# Fitting a minibinder to an SCP2 domain

A leucine on one of the target's helices offers a greasy foothold in a site that also holds arginines, aspartates and small polar residues. The target is an SCP2 domain-containing protein from Actinomycetota, and its partner is a 65-residue minibinder.

Target sequence, possibly one domain of the protein: MHIDDEAFFVGLADELNAHPEQFKVLGDADMVAALVMRKTDGDFAVRIAFEGLRVEAVAEIPAADAALADYYLDGPFTAWQAMFDDILANGSASGRLTINSLALLGTDIRLRGDDPMGVDKFSRFNQTLQEYLDGAARTAVAAS

Starting binder: SMREEFERVYEDAKREIERQSEETGISAIDVLRRYLNLLYNEFARLYGSDNGEEFIEFFKRKFLQ

The predicted pose of the binder on its target:
């Protein structure tokens, strides 16, 4: 599974959008998040727009454009891979590999953003982001 | 020990709170308020609610000195 691929994140959006009952529990979201995966052979970054009860857009972006999002989560590719490996193994991120633990309790992934109103959206919508990312467990099963 | 884990997580979280306060211009206390519930929830999920409550009390005591 190649997590440094726009199609992977489009698949996560399709998976979450196919389950509107999850959005009813999570509530409306209003955020544009970027994920930045730092690699020696070239960074990968993706922008994900949540609006209402949907993921409205997913696009690979230059890493330098991550700052245009409401917030971005910036860390080494290996940290991102560890979280997604955990999602595949356990059905959802667990232990210290949840996005909140990686961003708040660890040292590898950093929560960044230039607008305090934008960065605040992580604290408001982090559960929606984690549910989006956890979809990898379901997309991997469907593809095999 | 759990106390050593409290200290480690405190130092990492404090550094991040102060960094975000500097970048955004929001006071460190207001940044802390935004993340305190998340810190509690993650620590309680990892180590149980008693340890989560103890961690938050530890954090507040150290941060507000």
């Amino acid at each position: 599974m190649h997590i440094d691929d726009e199609a992977f994140f489009v698949g996560l959006a399709d998976e979450l959008n196919a389950h509107p009952e999850q959005f009813k529990v999570l509530g409306d979201a209003d955020m544009v998040a970027a994920l930045v995966m730092r690699k020696t052979d070239g960074d990968f970054a993706v922008r994900i727009a949540f609006e209402g009860l949907r993921v409205e857009a997913v696009a690979e972006i230059p890493a330098a454009d991550a700052a245009l999002a409401d917030y971005y989560l910036d860390g080494p590719f290996t940290a991102w891979q560890a979280m997604f490996d955990d999602i595949l193994a356990n059905g959802s991120a667990s232990g210290r590999l949840t996005i909140n633990s990686l961003a708040l309790l660890g040292t590898d992934i950093r929560l960044r953003g230039d607008d305090p109103m934008g960065v605040d959206k992580f604290s408001r919508f982090n559960q929606t982001l984690q549910e989006y990312l956890d979809g990898a467990a379901r997309t991997a099963v469907a593809a095999s | 020990s759990m106390r050593e884990e409290f200290e480690r997580v405190y130092e990492d979280a404090k550094r991040e709170i102060e960094r975000q306060s500097e970048e955004t211009g929001i006071s460190a206390i207001d940044v802390l308020r935004r993340y305190l519930n998340l810190l509690y929830n993650e620590f309680a999920r990892l180590y149980g609610s008693d340890n989560g409550e103890e961690f938050i009390e530890f954090f507040k005591r150290k941060f507000l000195q």

That leucine is the target's L104, met by Y35 and L38 on the binder's second helix. Each step alters the best design so far and is compared with it, and only improvements are kept. All structures and outcomes here come from computation, not experiment.

## Step 1: R8D and R34N

What would you expect from R8D with R34N?

Prediction: roughly unchanged binding.

On binder helix 1, R8D removes a positive charge near the target's R96. On helix 2, R34N gives up a salt bridge to target D120 and a hydrogen bond to the P116 backbone. Relief and loss may cancel.

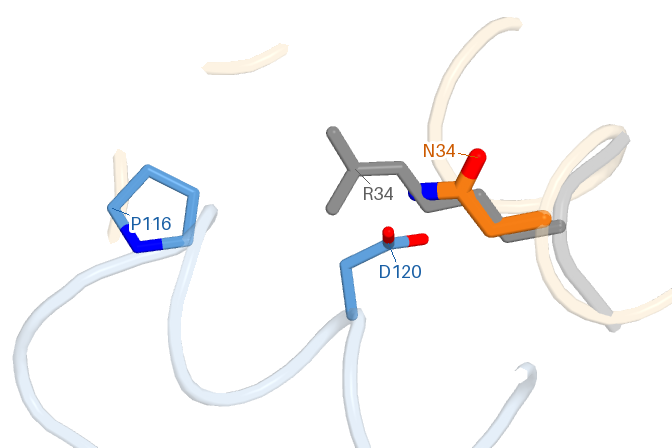
R34N, with the old side chain gray, the new one orange, and target P116 and D120 blue. The close-ups each come from a single predicted structure, whose polar contacts are dashed; the text counts only contacts that most of the models share.

## Step 2: R19E

Does R19E do anything to binding at all?

Prediction: not really, it's neutral.

The helix 1 arginine hydrogen-bonds to the target's L111 backbone but sits near positive R112. Glutamate instead forms a salt bridge with target R110, apparently an even trade.

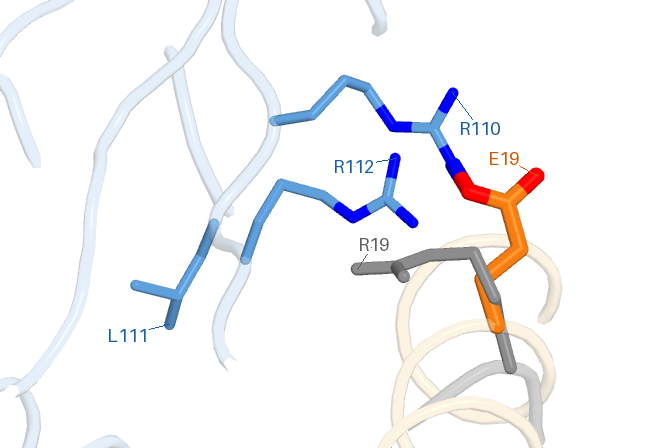
R19E beside target R110, L111 and R112.

## Step 3: R34H and Y35Q

Which way does binding move with R34H and Y35Q?

Prediction: downward.

Binder R34 pairs with target D120, while Y35 rests against target L104, L111 and S123. The variant cannot be placed reliably. Since step 1 tolerates losing R34, the missing aromatic ring is the likelier cause, though neither change is isolated.

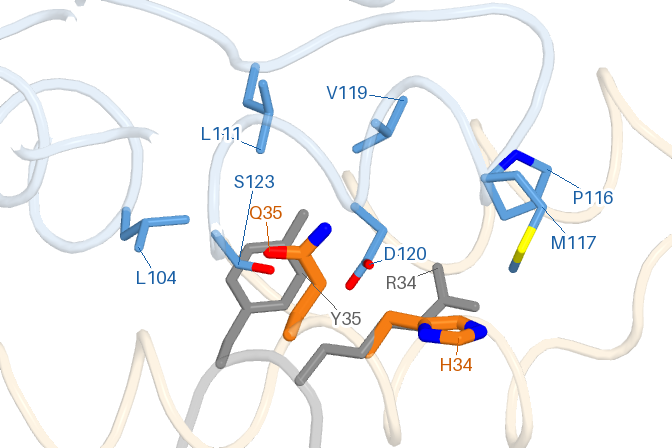
R34H and Y35Q with target L104, L111, P116, D120 and S123.

## Step 4: D12S and R45K

Do D12S and R45K bring stronger binding?

Prediction: no, binding weakens.

D12 on helix 1 only grazes target L105 and T107, whereas R45 on helix 2 hydrogen-bonds to target T98 and the G95 backbone. The new arrangement is uncertain, but lysine may be unable to reproduce the bonds of arginine's forked tip.

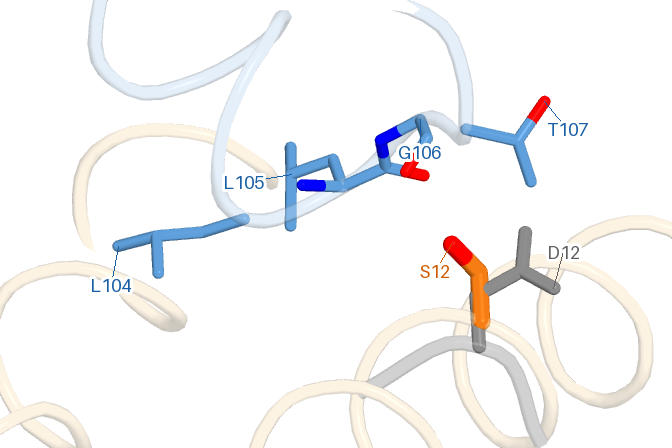
D12S near target L104 through T107.

## Step 5: E23R and E42A

What should we expect from E23R with E42A?

Prediction: weaker binding, likely.

Alanine cannot make binder E42's hydrogen bonds to target T98, N100 and S101, and E23R puts positive charge near target R112. Either could hurt, and there is no dependable model of the complex to consult.

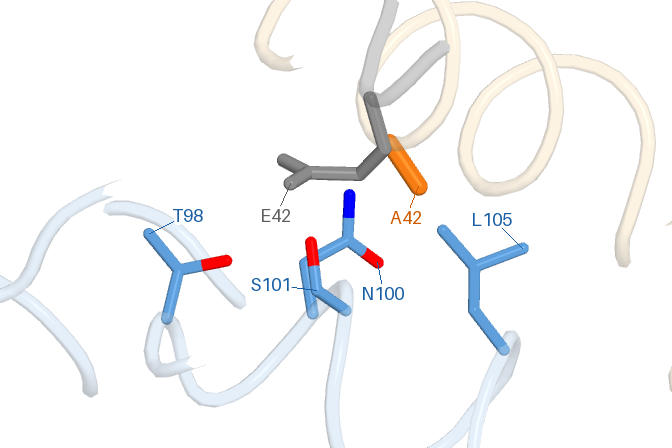
E42A with target T98, N100, S101 and L105.

## Step 6: E5V

Does E5V affect binding at all?

Prediction: not appreciably.

This helix 1 position loses its salt bridge to target R96, and valine finds no lasting partner. The charge pair seems dispensable, as is common where water competes for both charges.

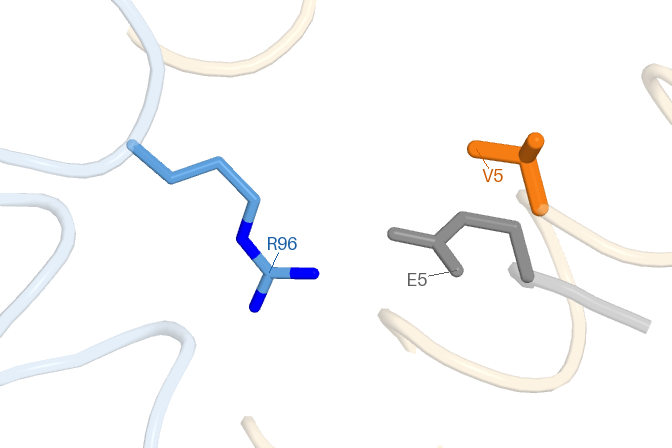
E5V beside target R96.

## Step 7: A13G and L38F

In which direction do A13G and L38F shift binding?

Prediction: binding deteriorates.

Binder A13 brushes target L104, and L38 nestles against L104 and S123. The variant has no clear placement. Phenylalanine may be too bulky here, and glycine may loosen helix 1.

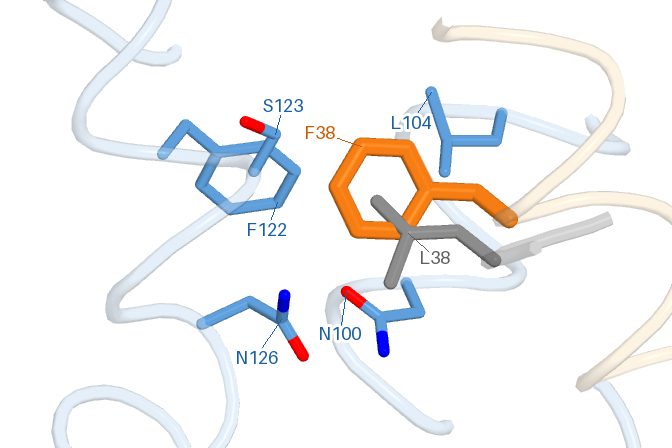
L38F among target N100, L104, F122, S123 and N126.

## Step 8: V9Y

Does V9Y strengthen binding?

Prediction: no, it about matches the best design so far.

On helix 1, tyrosine keeps valine's contact with target L105 and reaches R96 too. Binder L38 meanwhile swaps target S123 for N100. The extra reach brings no evident benefit.

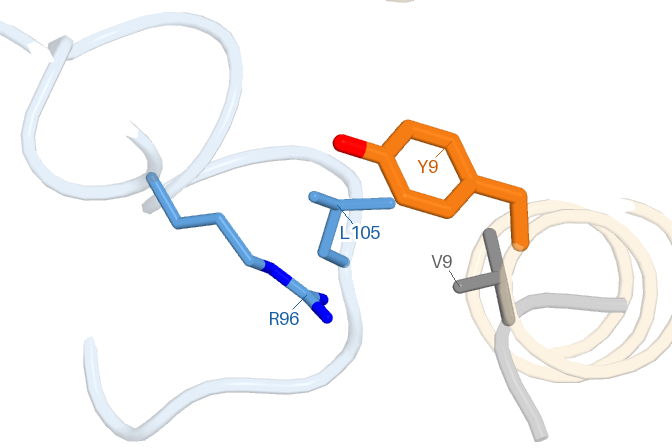
V9Y with target R96 and L105.

## Step 9: E23D

What would you expect from E23D?

Prediction: stronger binding, probably.

The shorter acid on helix 1 still only skims target R112 and G113, and now D114. Elsewhere, binder D12 meets target G106 and binder R34 meets target S123, but each contact also appears in a neutral variant, so the gain is largely unexplained. E23D is carried forward.

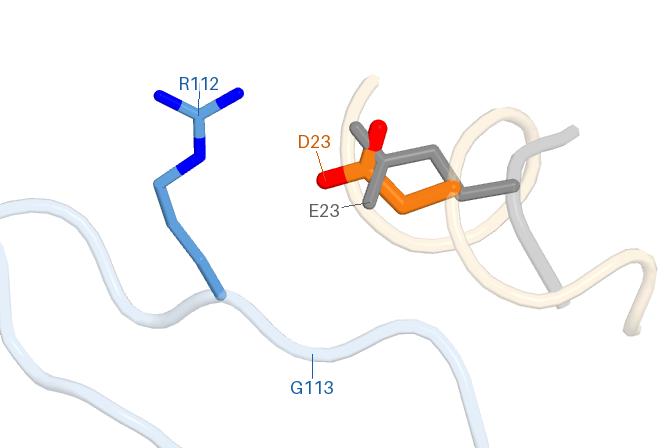
E23D near target R112 and G113.

## Step 10: E42Y

Does E42Y do anything to binding?

Prediction: yes, it weakens it greatly.

On helix 2, E42 hydrogen-bonds to target T98 and S101 while lying against N100 and L105. Tyrosine yields no trustworthy fit. A compact carboxylate probably suits those target hydroxyls much better than a bulky ring does.

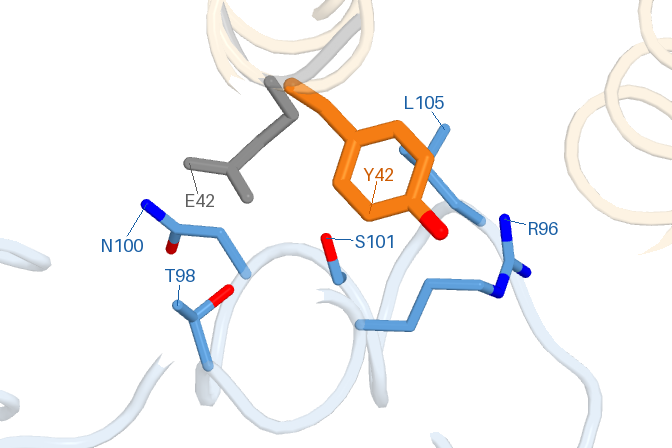
E42Y laid onto the earlier design's pose, with target T98, N100, S101 and L105.

## Step 11: E5Y, R19Y, T24N and L38S

Which way does binding go with E5Y, R19Y, T24N and L38S?

Prediction: sharply downward.

Beforehand, binder E5 pairs with target R96, R19 bonds to the L111 backbone, T24 touches P116 and V119, and L38 meets N100, L104 and N126. The variant's position is unresolved. Serine plausibly leaves L104 poorly covered, but any of the changes could contribute.

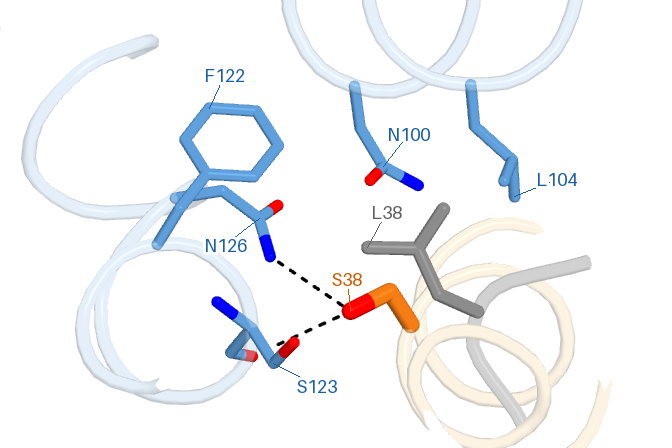
L38S with target N100, L104 and N126.

## Step 12: S1G, Q20E, D23E and L38F

Do S1G, Q20E, D23E and L38F tighten binding?

Prediction: no, it becomes far weaker.

Binder S1 has no stable partner, but Q20E puts charge where glutamine touches the target's oily L111. D23E undoes step 9, and L38F may again crowd target L104. Without a reliable complex, the causes remain guesses.

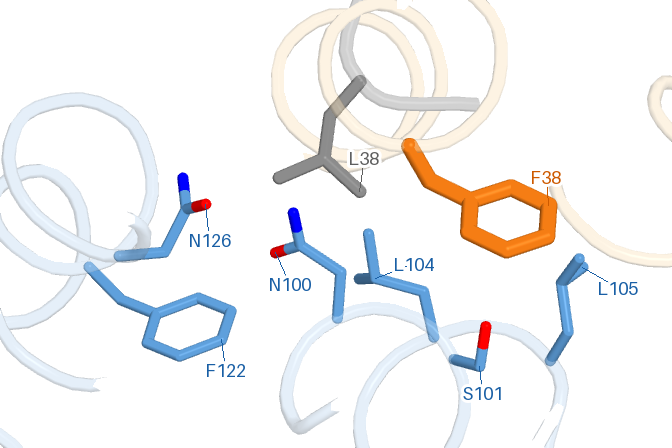
L38F beside target N100, L104, F122 and N126.

## Step 13: L38Q and F43I

What might L38Q with F43I do?

Prediction: weaker binding, likely.

Binder Q38 hydrogen-bonds to target N100 and contacts L104, S123 and N126, while binder T24 loses target P116. I43 grazes target L105, where F43 had no consistent contact. Burying a polar amide may cost more than its bond repays, or F43 may support the binder's fold.

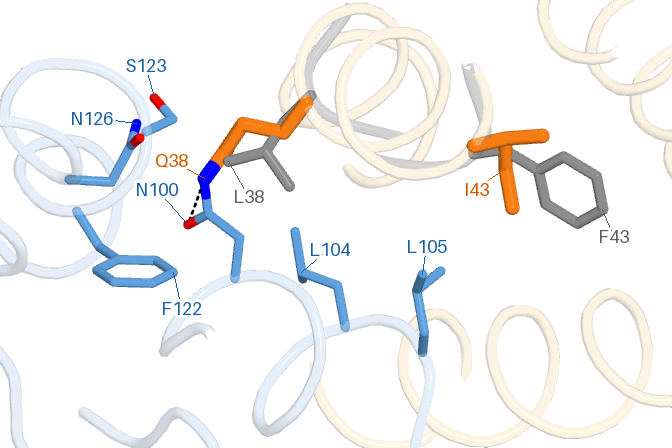
L38Q and F43I with target N100, L104, L105 and N126.

## Step 14: D23Y

Does D23Y matter to binding?

Prediction: yes, it weakens it.

Where aspartate hardly touches, tyrosine leans on target G113 and hydrogen-bonds to D114. However, binder R19 loses its bond to the target's L111 backbone, and R34 leaves target S123. The ring may gain its contacts at other residues' expense.

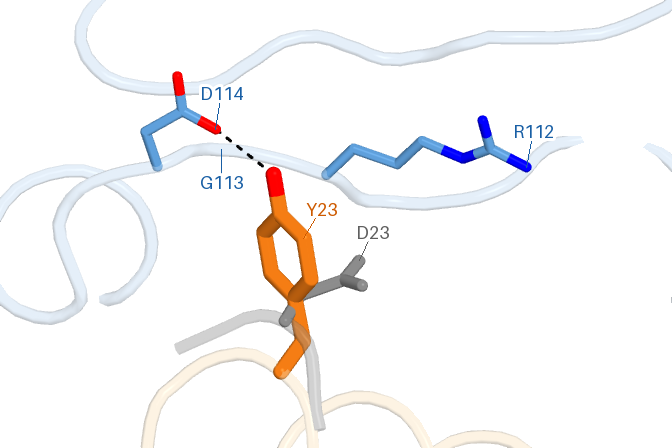
D23Y beside target R112, G113 and D114.

## Step 15: D12E, E16D, L38M and Y47H

Where do D12E, E16D, L38M and Y47H take binding?

Prediction: downward.

Binder position 12 moves from target G106 to T107 and pairs with R110, which D16 still engages. M38 keeps target L104 and N126 but trades N100 for F122 and S123, and position 47 still brushes R96. Binder D23 pairs with target R112 but nears negative D114. These contacts reveal no clear culprit.

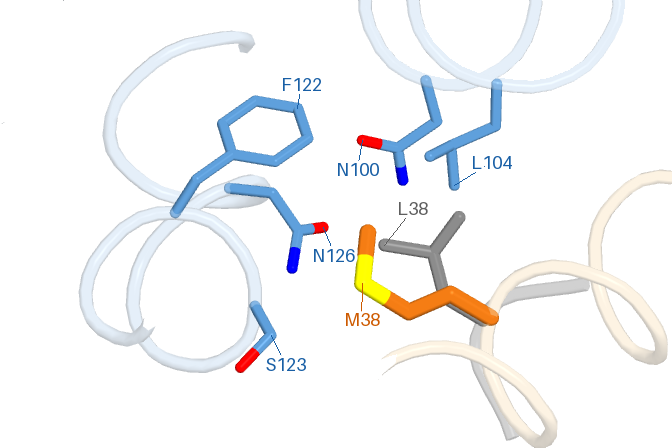
L38M among target N100, L104, F122, S123 and N126.

## Step 16: E16N and R19E

Do E16N and R19E bring stronger binding?

Prediction: yes, much stronger.

On helix 1, N16 exchanges the salt bridge to target R110 for hydrogen bonds to the backbone of A103, L104 and G106. E19 turns repulsion from target R110 and R112 into salt bridges. Binder D23 also pairs with R112, and L39 reaches target L104.

R19E alone is neutral in the starting design, so the changes may cooperate, with the amide gripping backbone while E19 takes over the arginines. E16N is never tested alone. Both are carried forward.

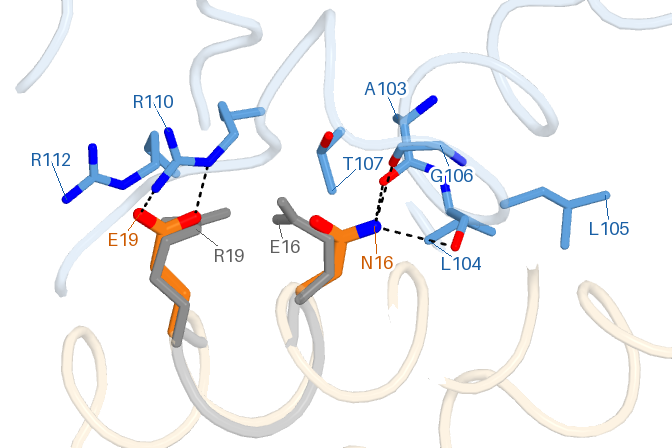
E16N and R19E with target A103, L104, G106, R110 and R112.

## Step 17: V9A, D12E, A13S and E42S

What would you expect from V9A, D12E, A13S and E42S?

Prediction: much weaker binding.

Binder A9 scarcely reaches target L105, E12 stays against G106 and T107, and S13 gains a bond to the L104 backbone. S42 lacks glutamate's bonds to target T98 and S101, and binder R45 loses its own to G95, T98 and S101. That network's collapse is the likeliest explanation.

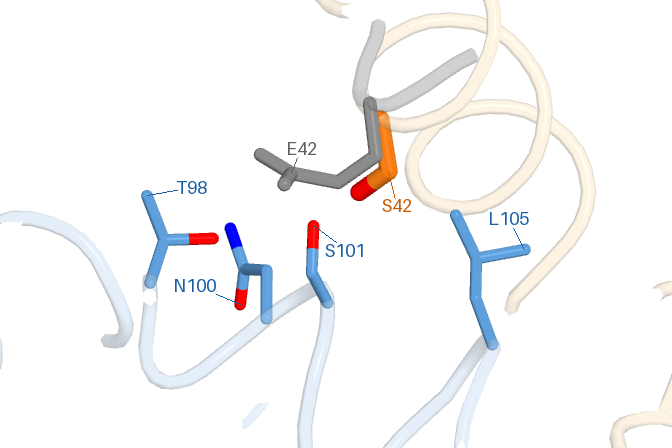
E42S with target T98, N100, S101 and L105.

## Step 18: D12N, Y35F, L38I and L39I

Do D12N, Y35F, L38I and L39I affect binding?

Prediction: yes, they strengthen it.

Binder N12 adds a hydrogen bond to the target's L105 backbone, and F35 keeps tyrosine's contacts without its hydroxyl. I38 holds target L104 and S123 while trading N126 for N100, and I39 shifts from L104 to L105. The new bond or a snugger hydrophobic fit could be responsible. All four are carried forward.

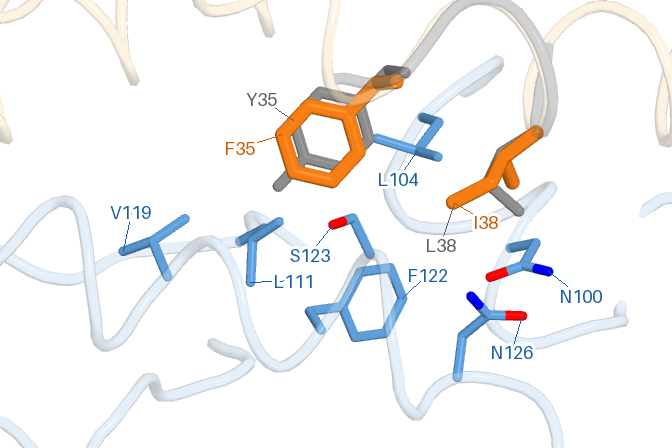
Y35F and L38I with target N100, L104, L111 and S123.

## Step 19: Y47H

Which way does Y47H move binding?

Prediction: no clear shift.

Tyrosine on helix 2 hydrogen-bonds to target R96, while histidine makes no persistent contact. As in step 6, a link to R96 seems optional. Y47 stays.

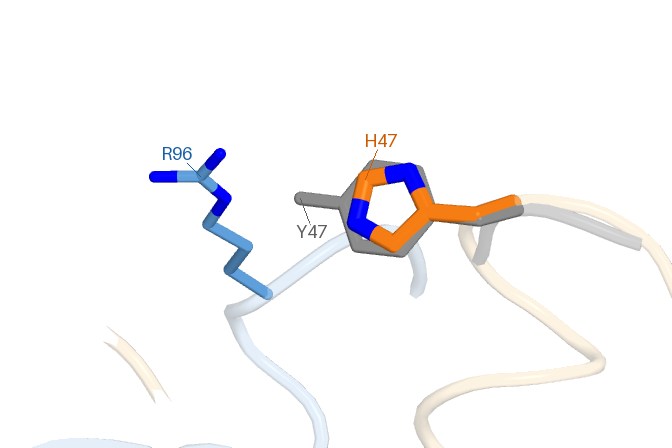
Y47H beside target R96.

## The final design

The best design overall comes from step 18 and is predicted to bind far better than the start. It carries D12N, E16N, R19E, E23D, Y35F, L38I and L39I.

Final sequence: SMREEFERVYENAKRNIEEQSEDTGISAIDVLRRFLNIIYNEFARLYGSDNGEEFIEFFKRKFLQ

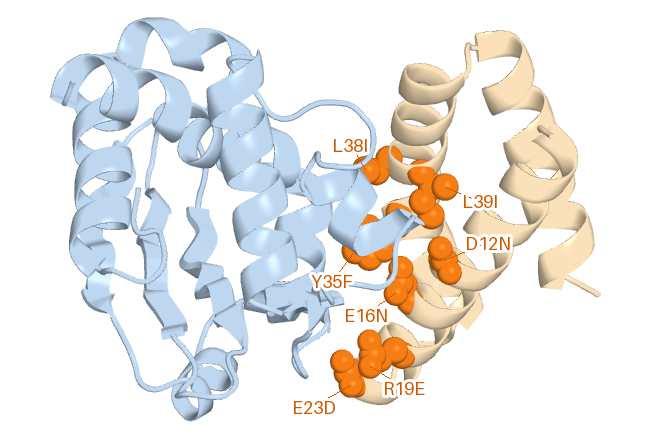
The final complex, with the target pale blue, the binder pale orange, and side chains that differ from the start as orange spheres.

## What this target wants

On binder helix 2, the predictions favor a hydrophobic patch over target L104, L105 and L111: an aromatic ring at 35, with leucine or isoleucine at 38 and 39. Beside it, they favor glutamate at 42 and arginine at 45, bonding to the target's G95, T98 and S101 region.

On helix 1, they favor asparagines at 12 and 16 to meet the target backbone, together with glutamate at 19 and aspartate at 23 facing the R110 and R112 patch. Links from binder positions 5 and 47 to target R96 each appear expendable.

They argue against replacing binder E42 or putting tyrosine at 23. Aromatic, polar or methionine side chains at 38, glutamine at 35 and lysine at 45 also look risky, though each is tried only alongside other changes.